# Mutating a minibinder against a DUF7674 domain-containing protein

The target is a DUF7674 domain-containing protein from Actinomycetes.

Target sequence: MAITAAQVPGLLVAASGWIAEAWQDAAEDNADPDSPGGRLGYLDAGAVVSRLADELAAGRTDGFDVLFDLVERLVTEGDDYVSELGVIGYLEGMQMDTVTSRGLDPEAFAPWLRPTSARYWAALHRFWESGTPIPDLRS

Starting binder: SSLEEKKEKLIKMIEEEAEKVSDEGLPKYVIKVKAEKVKGVKNRLRRAESDEEILKVLEDGYELMSDSPEFQEVMEKLIEAHRGQ

Co-folded model of the target and the binder:
Amino acid sequence: MAITAAQVPGLLVAASGWIAEAWQDAAEDNADPDSPGGRLGYLDAGAVVSRLADELAAGRTDGFDVLFDLVERLVTEGDDYVSELGVIGYLEGMQMDTVTSRGLDPEAFAPWLRPTSARYWAALHRFWESGTPIPDLRS
Amino acid sequence: SSLEEKKEKLIKMIEEEAEKVSDEGLPKYVIKVKAEKVKGVKNRLRRAESDEEILKVLEDGYELMSDSPEFQEVMEKLIEAHRGQ
């Protein structure tokens, strides 16, 4: 059975540490009964990615294995919404101003990317360089 | 009430301004996050119980609405009313 939007908060909290803290800090602000799973899922992802960037900037990589395993699960095991959240909310988010505004190179995350995430990561780069559409890599 | 009327007016203005902005050429991430920021601002406005809370919500959402003359007018009135207390 696919991971649903309603299950994602529990997965983030179960990841523990700074991942759970980032989600918990945003939990009230990002509640939205009219959105999938009752959450503004892209704002939740932004909070987690912002904290990931802080950890990278500090030279701390504890929890990176857990987060990138989770992102791979969202991408590969999620329903249509959750899979897109994994690709756009997390992977594309890691390539954006959340990370680069701190003077960080998003490619520092490359060693942590799991197999499907790495293929999407490359596809996202091709989209930005040439406009090539991002394929559905779940099939 | 006057507070509820302000909130309804502001929510309508936010919805109208959000509809004016083109998503052409923007990354999907930017499109998704902007749409959710709009929803978040509306949710916080619905929960606000004072002019001070409304002002805080609008200050947080200012970048979504900054070029709207109607929004700027409402912001100026709320700031003046708040400082007059």

All structures and binding effects here are computed rather than measured, and may be mistaken.

## Pro27 to Arg, Glu36 to Trp, Asn43 to Ile

The binder's Pro27 rests on target Met96 and Trp128. Its Glu36 hydrogen-bonds to the backbone of target Gly41, Tyr42 and Leu43, and its Asn43 to target Ala31 and Asp32. Are these mutations likely to make the binder stickier?

No, likely far less sticky, so the start remains the working design. The mutant has no reliable predicted pose. Lost hydrogen bonds are a plausible cause, but no single mutation can be blamed.

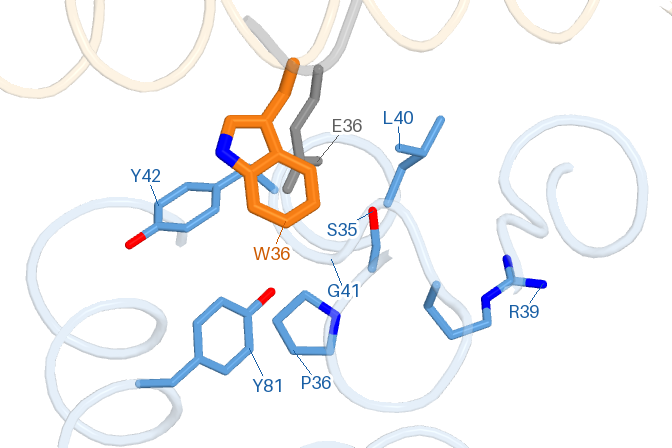
Glu36 to Trp, with the old side chain gray, the new one orange, and target residues including Leu40, Gly41 and Tyr42 blue. Throughout, dashed lines are the polar contacts of just the one model drawn; some don't hold up in repeat predictions, and the text doesn't count them.

## Glu36 to Ile, Lys37 to Phe

Besides its hydrogen bonds, binder Glu36 lies against target Leu40, Tyr42 and Leu43, while binder Lys37 only grazes that Leu43. If we make both hydrophobic, do we lose affinity?

Yes, predicted affinity falls. Ile36 keeps the packing but cannot hydrogen-bond to the target backbone, which probably explains the drop. Phe37 finds no lasting partner, and binder Lys28 loses its salt bridge to target Glu84.

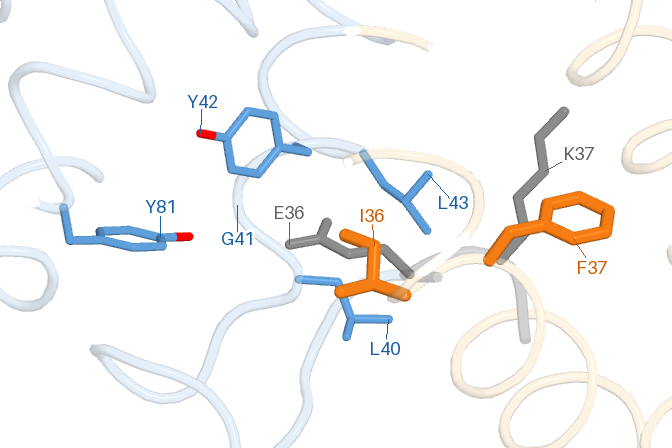
Glu36 to Ile and Lys37 to Phe, with target Leu40, Gly41, Tyr42 and Leu43.

## Lys32 to Asn, Val33 to Gln, Asn43 to Lys

Binder Lys32 leans on target Tyr42 and pairs with target Glu84. Val33 skims target Tyr42 and Leu43, and Asn43 bonds to target Ala31 and Asp32. Is this mutant an improvement over the working design?

No, it is predicted to be a long step backward. No dependable pose emerges, so contacts cannot settle why, although neutral Asn32 could not keep the salt bridge.

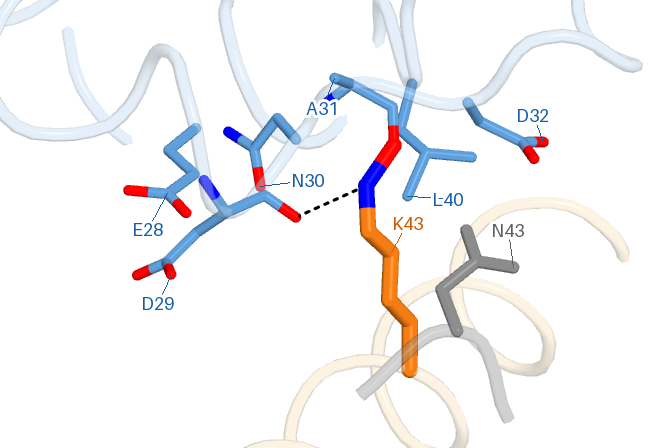
Asn43 to Lys, with target Asp29, Ala31 and Asp32.

## Val30 to Ile, Glu36 to Asp, Phe71 to Glu

Binder Val30 brushes target Met96, Glu36 holds the target backbone, and Phe71 has no regular target contact. Would the binder bind better or worse after these mutations?

Neither: predicted binding is similar, and the working design stays. Ile30 settles against target Met96. Asp36 keeps the packing and the bonds to target Gly41 and Tyr42, losing the bond to Leu43. A shorter carboxylate seems tolerable, though Ile30 may offset a cost.

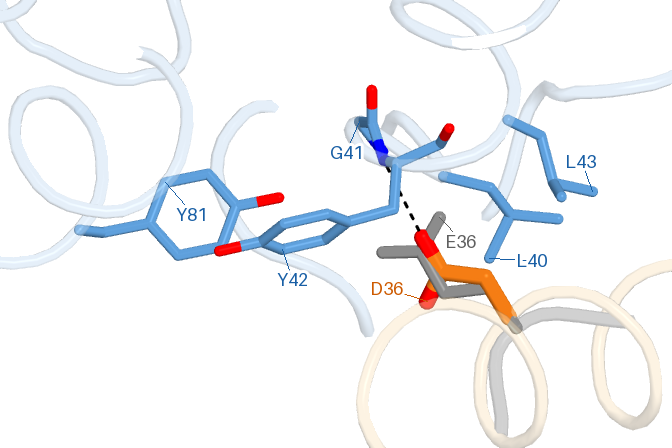
Glu36 to Asp, with target Gly41, Tyr42 and Leu43.

## Tyr29 to Met, Glu36 to Trp, Lys39 to His

Binder Tyr29 lies across target Ile88, Gly89, Glu92, Gly93 and Met96. Glu36 bonds to the target backbone, and Lys39 meets target Ser35 and Leu40. Which way does affinity move?

Steeply downward, in the prediction. The binder shifts, putting Met29 on target Glu84, Val87 and Ile88, and Trp36 on target Pro36, Tyr42 and Tyr81. His39 still bonds to target Ser35. The bulky indole probably cannot fit where the carboxylate sits.

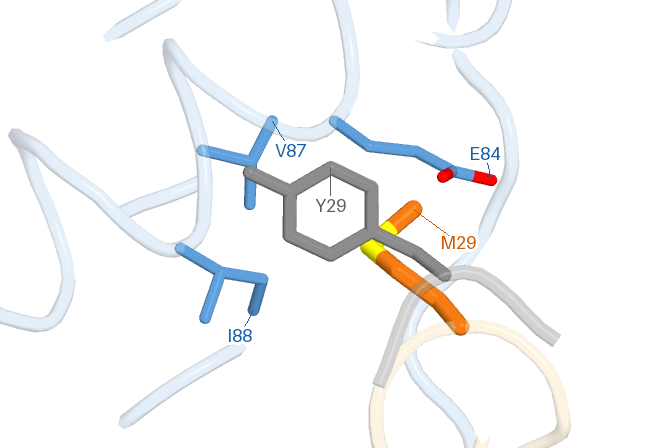
Tyr29 to Met, with the old binder laid onto the new pose beside target Glu84, Val87 and Ile88.

## Glu36 to Trp, Lys37 to Arg, Lys39 to Asn

Binder Glu36 grips the backbone of target Gly41 to Leu43, Lys37 just reaches target Leu43, and Lys39 touches target Ser35 and Leu40. In which direction do these mutations push binding?

Far downward, as modelled, with no trustworthy pose. Every mutant so far carrying Trp36 fares badly, which casts suspicion on it without isolating it.

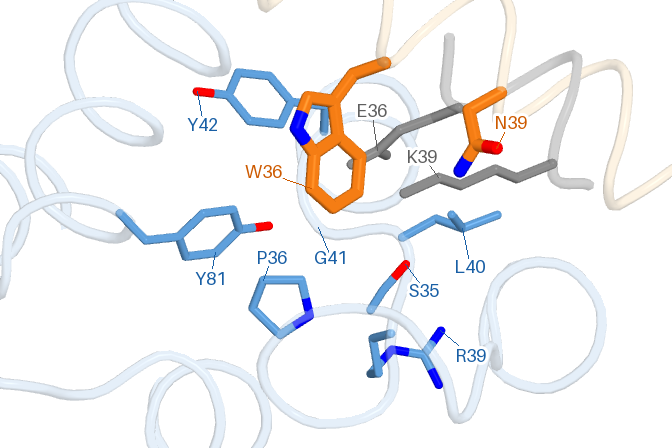
Glu36 to Trp and Lys39 to Asn, with target Ser35, Leu40 and Tyr42.

## Leu26 to Val, Lys32 to Tyr, Glu36 to Tyr

Binder Leu26 grazes target Trp128, Lys32 pairs with target Glu84, and Glu36 bonds to the target backbone. Is this mutant likely to be stickier?

No, likely much less sticky. Val26 stays marginal. Tyr32 touches target Tyr42 and Ile88 and trades the salt bridge for a hydrogen bond. Tyr36 covers target Leu40, Tyr42 and Leu43 without bonding to the backbone, again suggesting that packing cannot replace the carboxylate.

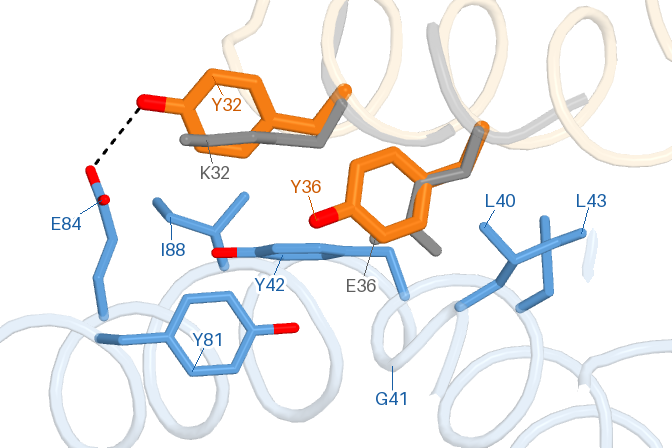
Glu36 to Tyr and Lys32 to Tyr, with target Tyr42, Leu43, Glu84 and Ile88.

## Lys32 to Leu, Gly40 to Asn

Binder Lys32 contacts target Tyr42 and Glu84, while binder Gly40 scarcely reaches target Leu40. If we make these mutations, do we lose affinity?

No, we are predicted to gain it, and this becomes the working design. Leu32 stays on target Tyr42 but gives up the salt bridge. Asn40 hydrogen-bonds to target Asn30 and the backbone of target Asp29, and rests on target Leu43. These new contacts probably outweigh any loss.

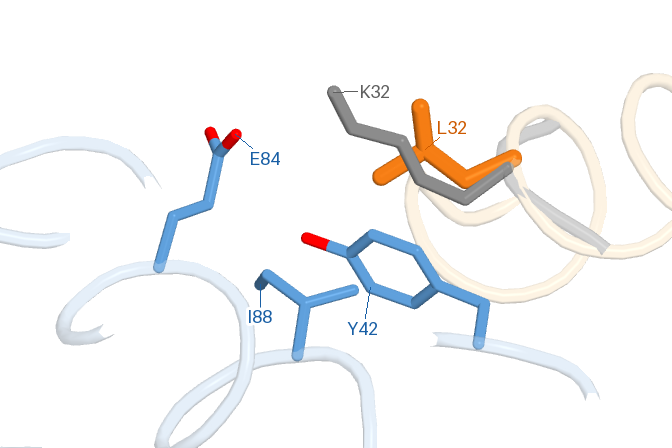
Lys32 to Leu, with target Tyr42, Glu84 and Ile88.

## Glu36 to Ile, Lys39 to Gly, Asn40 to Asp

Binder Glu36 holds the target backbone, Lys39 lies on target Leu40, and Asn40 bonds to target Asp29 and Asn30. Does this mutant improve on the working design?

No, it is a large predicted setback, with no reliable pose. Ile36 cannot make the backbone bonds, Gly39 may loosen the helix, and Asp40 would bring a negative charge toward target Asp29. Any of these could contribute.

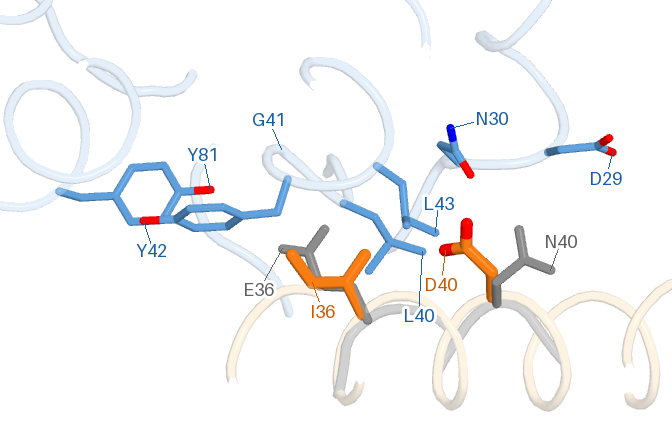
Asn40 to Asp and Glu36 to Ile, laid onto the earlier design's pose beside target Asp29, Asn30 and Tyr42.

## Glu36 to Met, Arg47 to Asn

Binder Glu36 both packs and hydrogen-bonds around target Tyr42, and Arg47 lightly touches target Glu28 and Asp29. Would binding be better or worse with these mutations?

Much worse, the prediction says. Met36 keeps the packing without the hydrogen bonds, and Asn47 has no stable contact. Binder Lys39 gains salt bridges to target Asp32 and Asp34, apparently too little to compensate. Methionine is close to glutamate in size, so the missing carboxylate is the likelier problem.

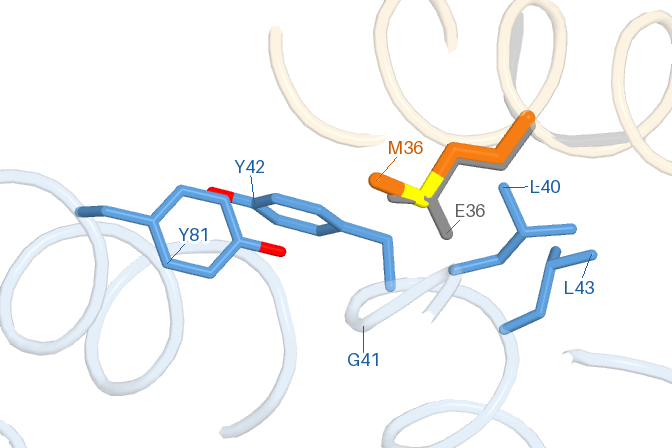
Glu36 to Met, with target Leu40, Gly41, Tyr42 and Leu43.

## Leu32 to Lys, Asn40 to Gln, Leu45 to Met

Binder Leu32 sits on target Tyr42, Asn40 engages target Asp29, Asn30 and Leu43, and Leu45 has no consistent target partner. Which way does affinity move?

Nowhere; it is predicted to stay about level, and the mutations are not kept. Lys32 regains target Glu84, and Met45 remains uninvolved. Gln40 bonds to target Asn30 and lies against target Asp29, Leu40 and Leu43. The added contacts may balance its lost backbone bond.

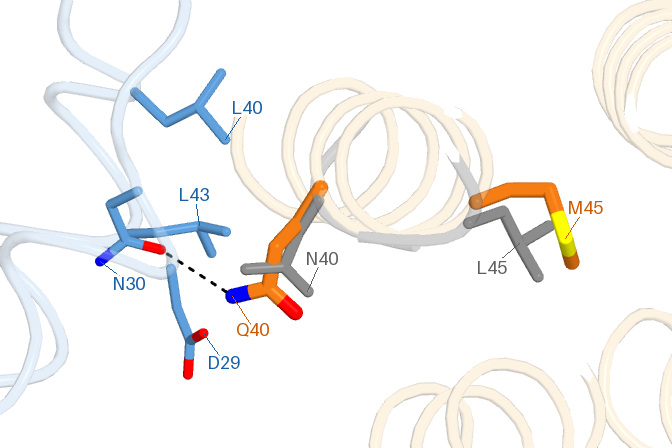
Asn40 to Gln and Leu45 to Met, with target Asp29, Asn30, Leu40 and Leu43.

## Gly25 to Leu, Lys39 to Tyr, Asn43 to Ile

Binder Gly25 sits in a loop without steady target contact. Lys39 lies on target Leu40, and Asn43 bonds to target Asp32 and the backbone of Ala31. In which direction do these mutations push binding?

Sharply downward, by prediction. With no dependable pose the cause is uncertain: Ile43 cannot make those hydrogen bonds, and replacing glycine may strain the loop.

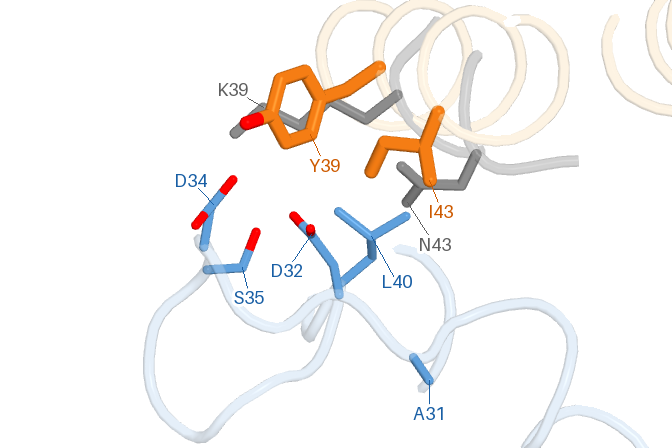
Lys39 to Tyr and Asn43 to Ile, with target Ala31, Asp32 and Leu40.

## Lys37 to Gly, Asn40 to Gln, Asn43 to Ser

Binder Lys37 now rests on target Leu43. Asn40 bonds to target Asp29 and Asn30, and Asn43 to target Ala31 and Asp32. Are these mutations likely to make the binder stickier?

Yes, likely stickier, and all are carried forward. Gln40 spreads over target Asp29, Leu40 and Leu43 while bonding to Asn30, but Gly37 and Ser43 hardly reach the target. Binder Arg44 gains a salt bridge to target Asp29, although binder Asp60 also nears that like charge. The new bridge may help, but the contacts do not single out a mutation.

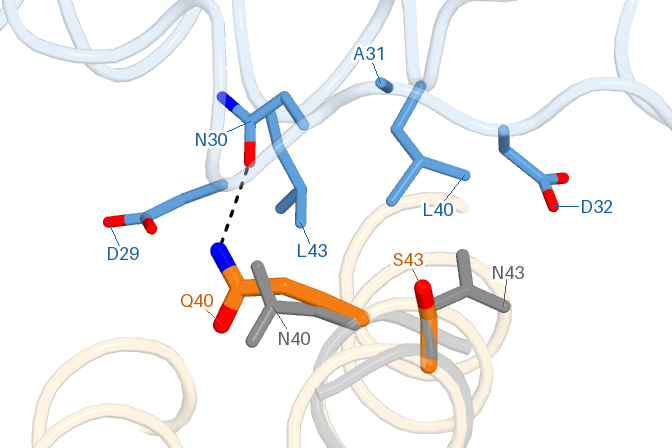
Asn40 to Gln and Asn43 to Ser, with target Asp29, Asn30, Ala31 and Asp32.

## Tyr29 to Met, Asp67 to Tyr

Binder Tyr29 covers the target surface from Ile88 to Met96. Asp67 touches target Met96 and Asp97, bonding to the latter's backbone despite their like charges. Do these mutations cost affinity?

Yes, computed affinity falls. Met29 keeps the same neighbors, and Tyr67 keeps its packing and bonds to target Thr98, but binder Ser66 loses its bond to target Asp97. That loss may matter, or a flat ring may cover target Gly89 and Gly93 better than methionine does.

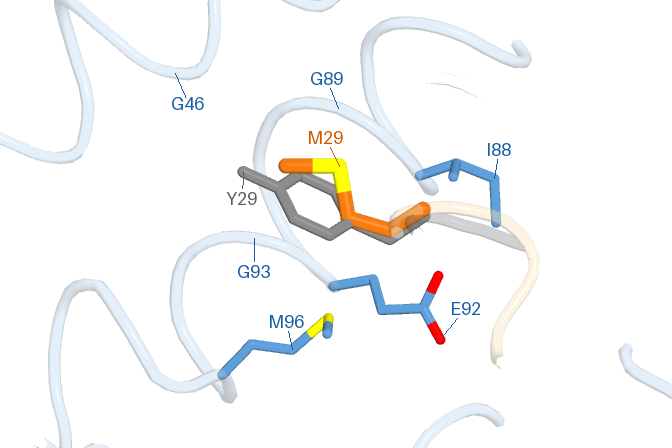
Tyr29 to Met, with target Ile88, Gly89, Glu92, Gly93 and Met96.

## Val33 to Arg, Arg47 to Trp

Binder Val33 skims target Tyr42 and Leu43, and Arg47 grazes target Glu28 and Asp29. Is this mutant an improvement over the working design?

No, it is predicted to be far worse, and it docks differently. Arg33 pairs with target Asp32 and Asp34, while Trp47 lands among target Glu84, Val87, Ile88, Tyr120 and Ile134. Perhaps the original pose has no room for a long, charged side chain at 33.

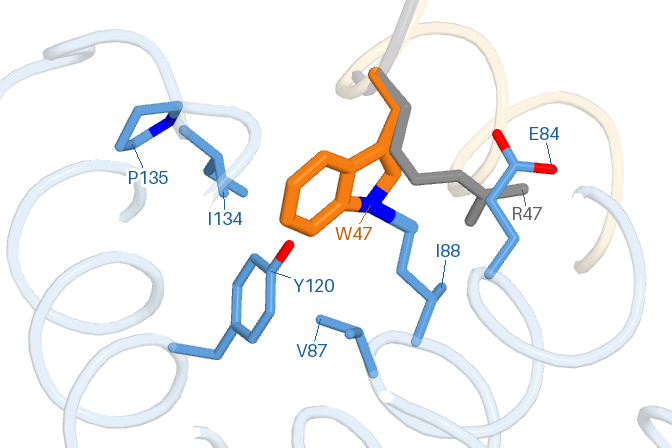
Arg47 to Trp, with the old binder laid onto the new pose beside target Val87, Ile88, Tyr120 and Ile134.

## Gln40 to Gly, Ser66 to Asp, Asp67 to Asn

Binder Gln40 contacts target Asp29, Asn30, Leu40 and Leu43, while Ser66 and Asp67 hydrogen-bond to target Asp97. Would this mutant bind better or worse?

Worse, as modelled. Gly40 and Asn67 make only glancing contact, and Asp66 none that lasts. Binder Ser43 and Arg47 gain bonds to the target backbone, but these apparently cannot make up for the missing glutamine and the loosened loop contacts.

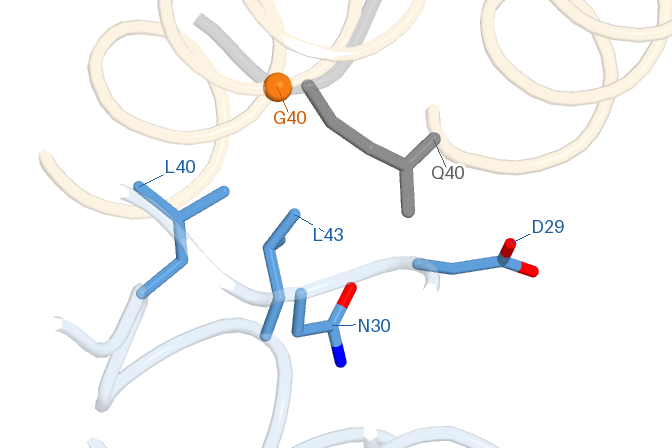
Gln40 to Gly, with target Asp29, Asn30, Leu40 and Leu43.

## Leu32 to Lys, Gly37 to Val, Ser43 to Asn

Binder Leu32 rests on target Tyr42, while Gly37 and Ser43 just brush target Leu43 and Ala31, respectively. Which way does affinity move?

Upward, in the prediction, and the mutations are kept. Lys32 restores the salt bridge to target Glu84, and Asn43 the bonds to target Ala31 and Asp32. Val37 presses on target Leu43, which binder Leu64 no longer does, and binder Arg47 bonds to the backbone of target Glu28. The gain may well be shared among them.

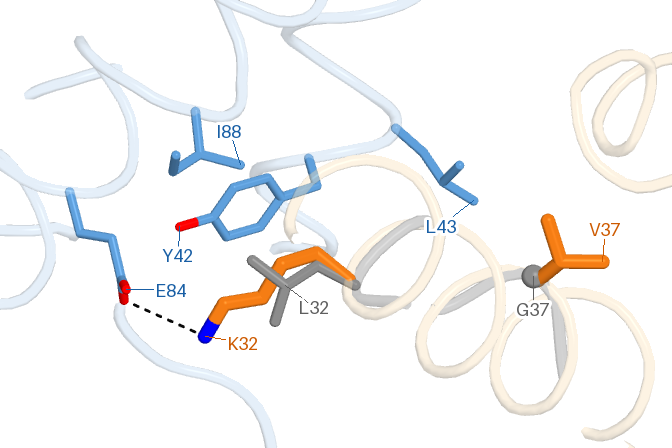
Leu32 to Lys and Gly37 to Val, with target Tyr42, Leu43, Glu84 and Ile88.

## The net mutations: Lys37 to Val, Gly40 to Gln

This last mutant is the best overall. It differs from the start only at positions 37 and 40, yet is predicted to bind far better, with a confidently modelled interface.

Final binder: SSLEEKKEKLIKMIEEEAEKVSDEGLPKYVIKVKAEVVKQVKNRLRRAESDEEILKVLEDGYELMSDSPEFQEVMEKLIEAHRGQ

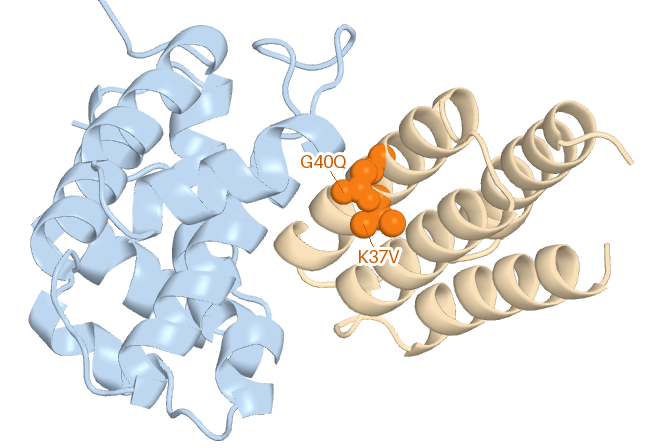
The final complex, with the target pale blue, the binder pale orange, and side chains that differ from the start as orange spheres.

## What this target wants from a binder

The predictions most consistently favor a carboxylate at binder position 36, facing the backbone of target Gly41, Tyr42 and Leu43. Glu serves and Asp appears tolerated. Every mutant with a hydrophobic or aromatic residue there fares worse, though each carries other mutations too.

They also favor an amide at 40, Gln or Asn, that reaches target Asn30 and Leu43, and the best design pairs Gln40 with a compact hydrophobic Val37. It keeps Pro27 on target Met96 and Trp128, and the Tyr29 ring over target Gly89 and Gly93.

The target's acids are met by basic or polar binder residues: Lys28 and Lys32 at Glu84, Arg44 and Arg47 at Asp29, Asn43 at Asp32, and Ser66 at Asp97. There is some latitude, since Leu32 and Ser43 both appear in improved mutants.

Beyond losing the carboxylate at 36, the predictions more tentatively disfavor Gly or Asp at 40, Met at 29, Gln or Arg at 33, and Ile or Lys at 43.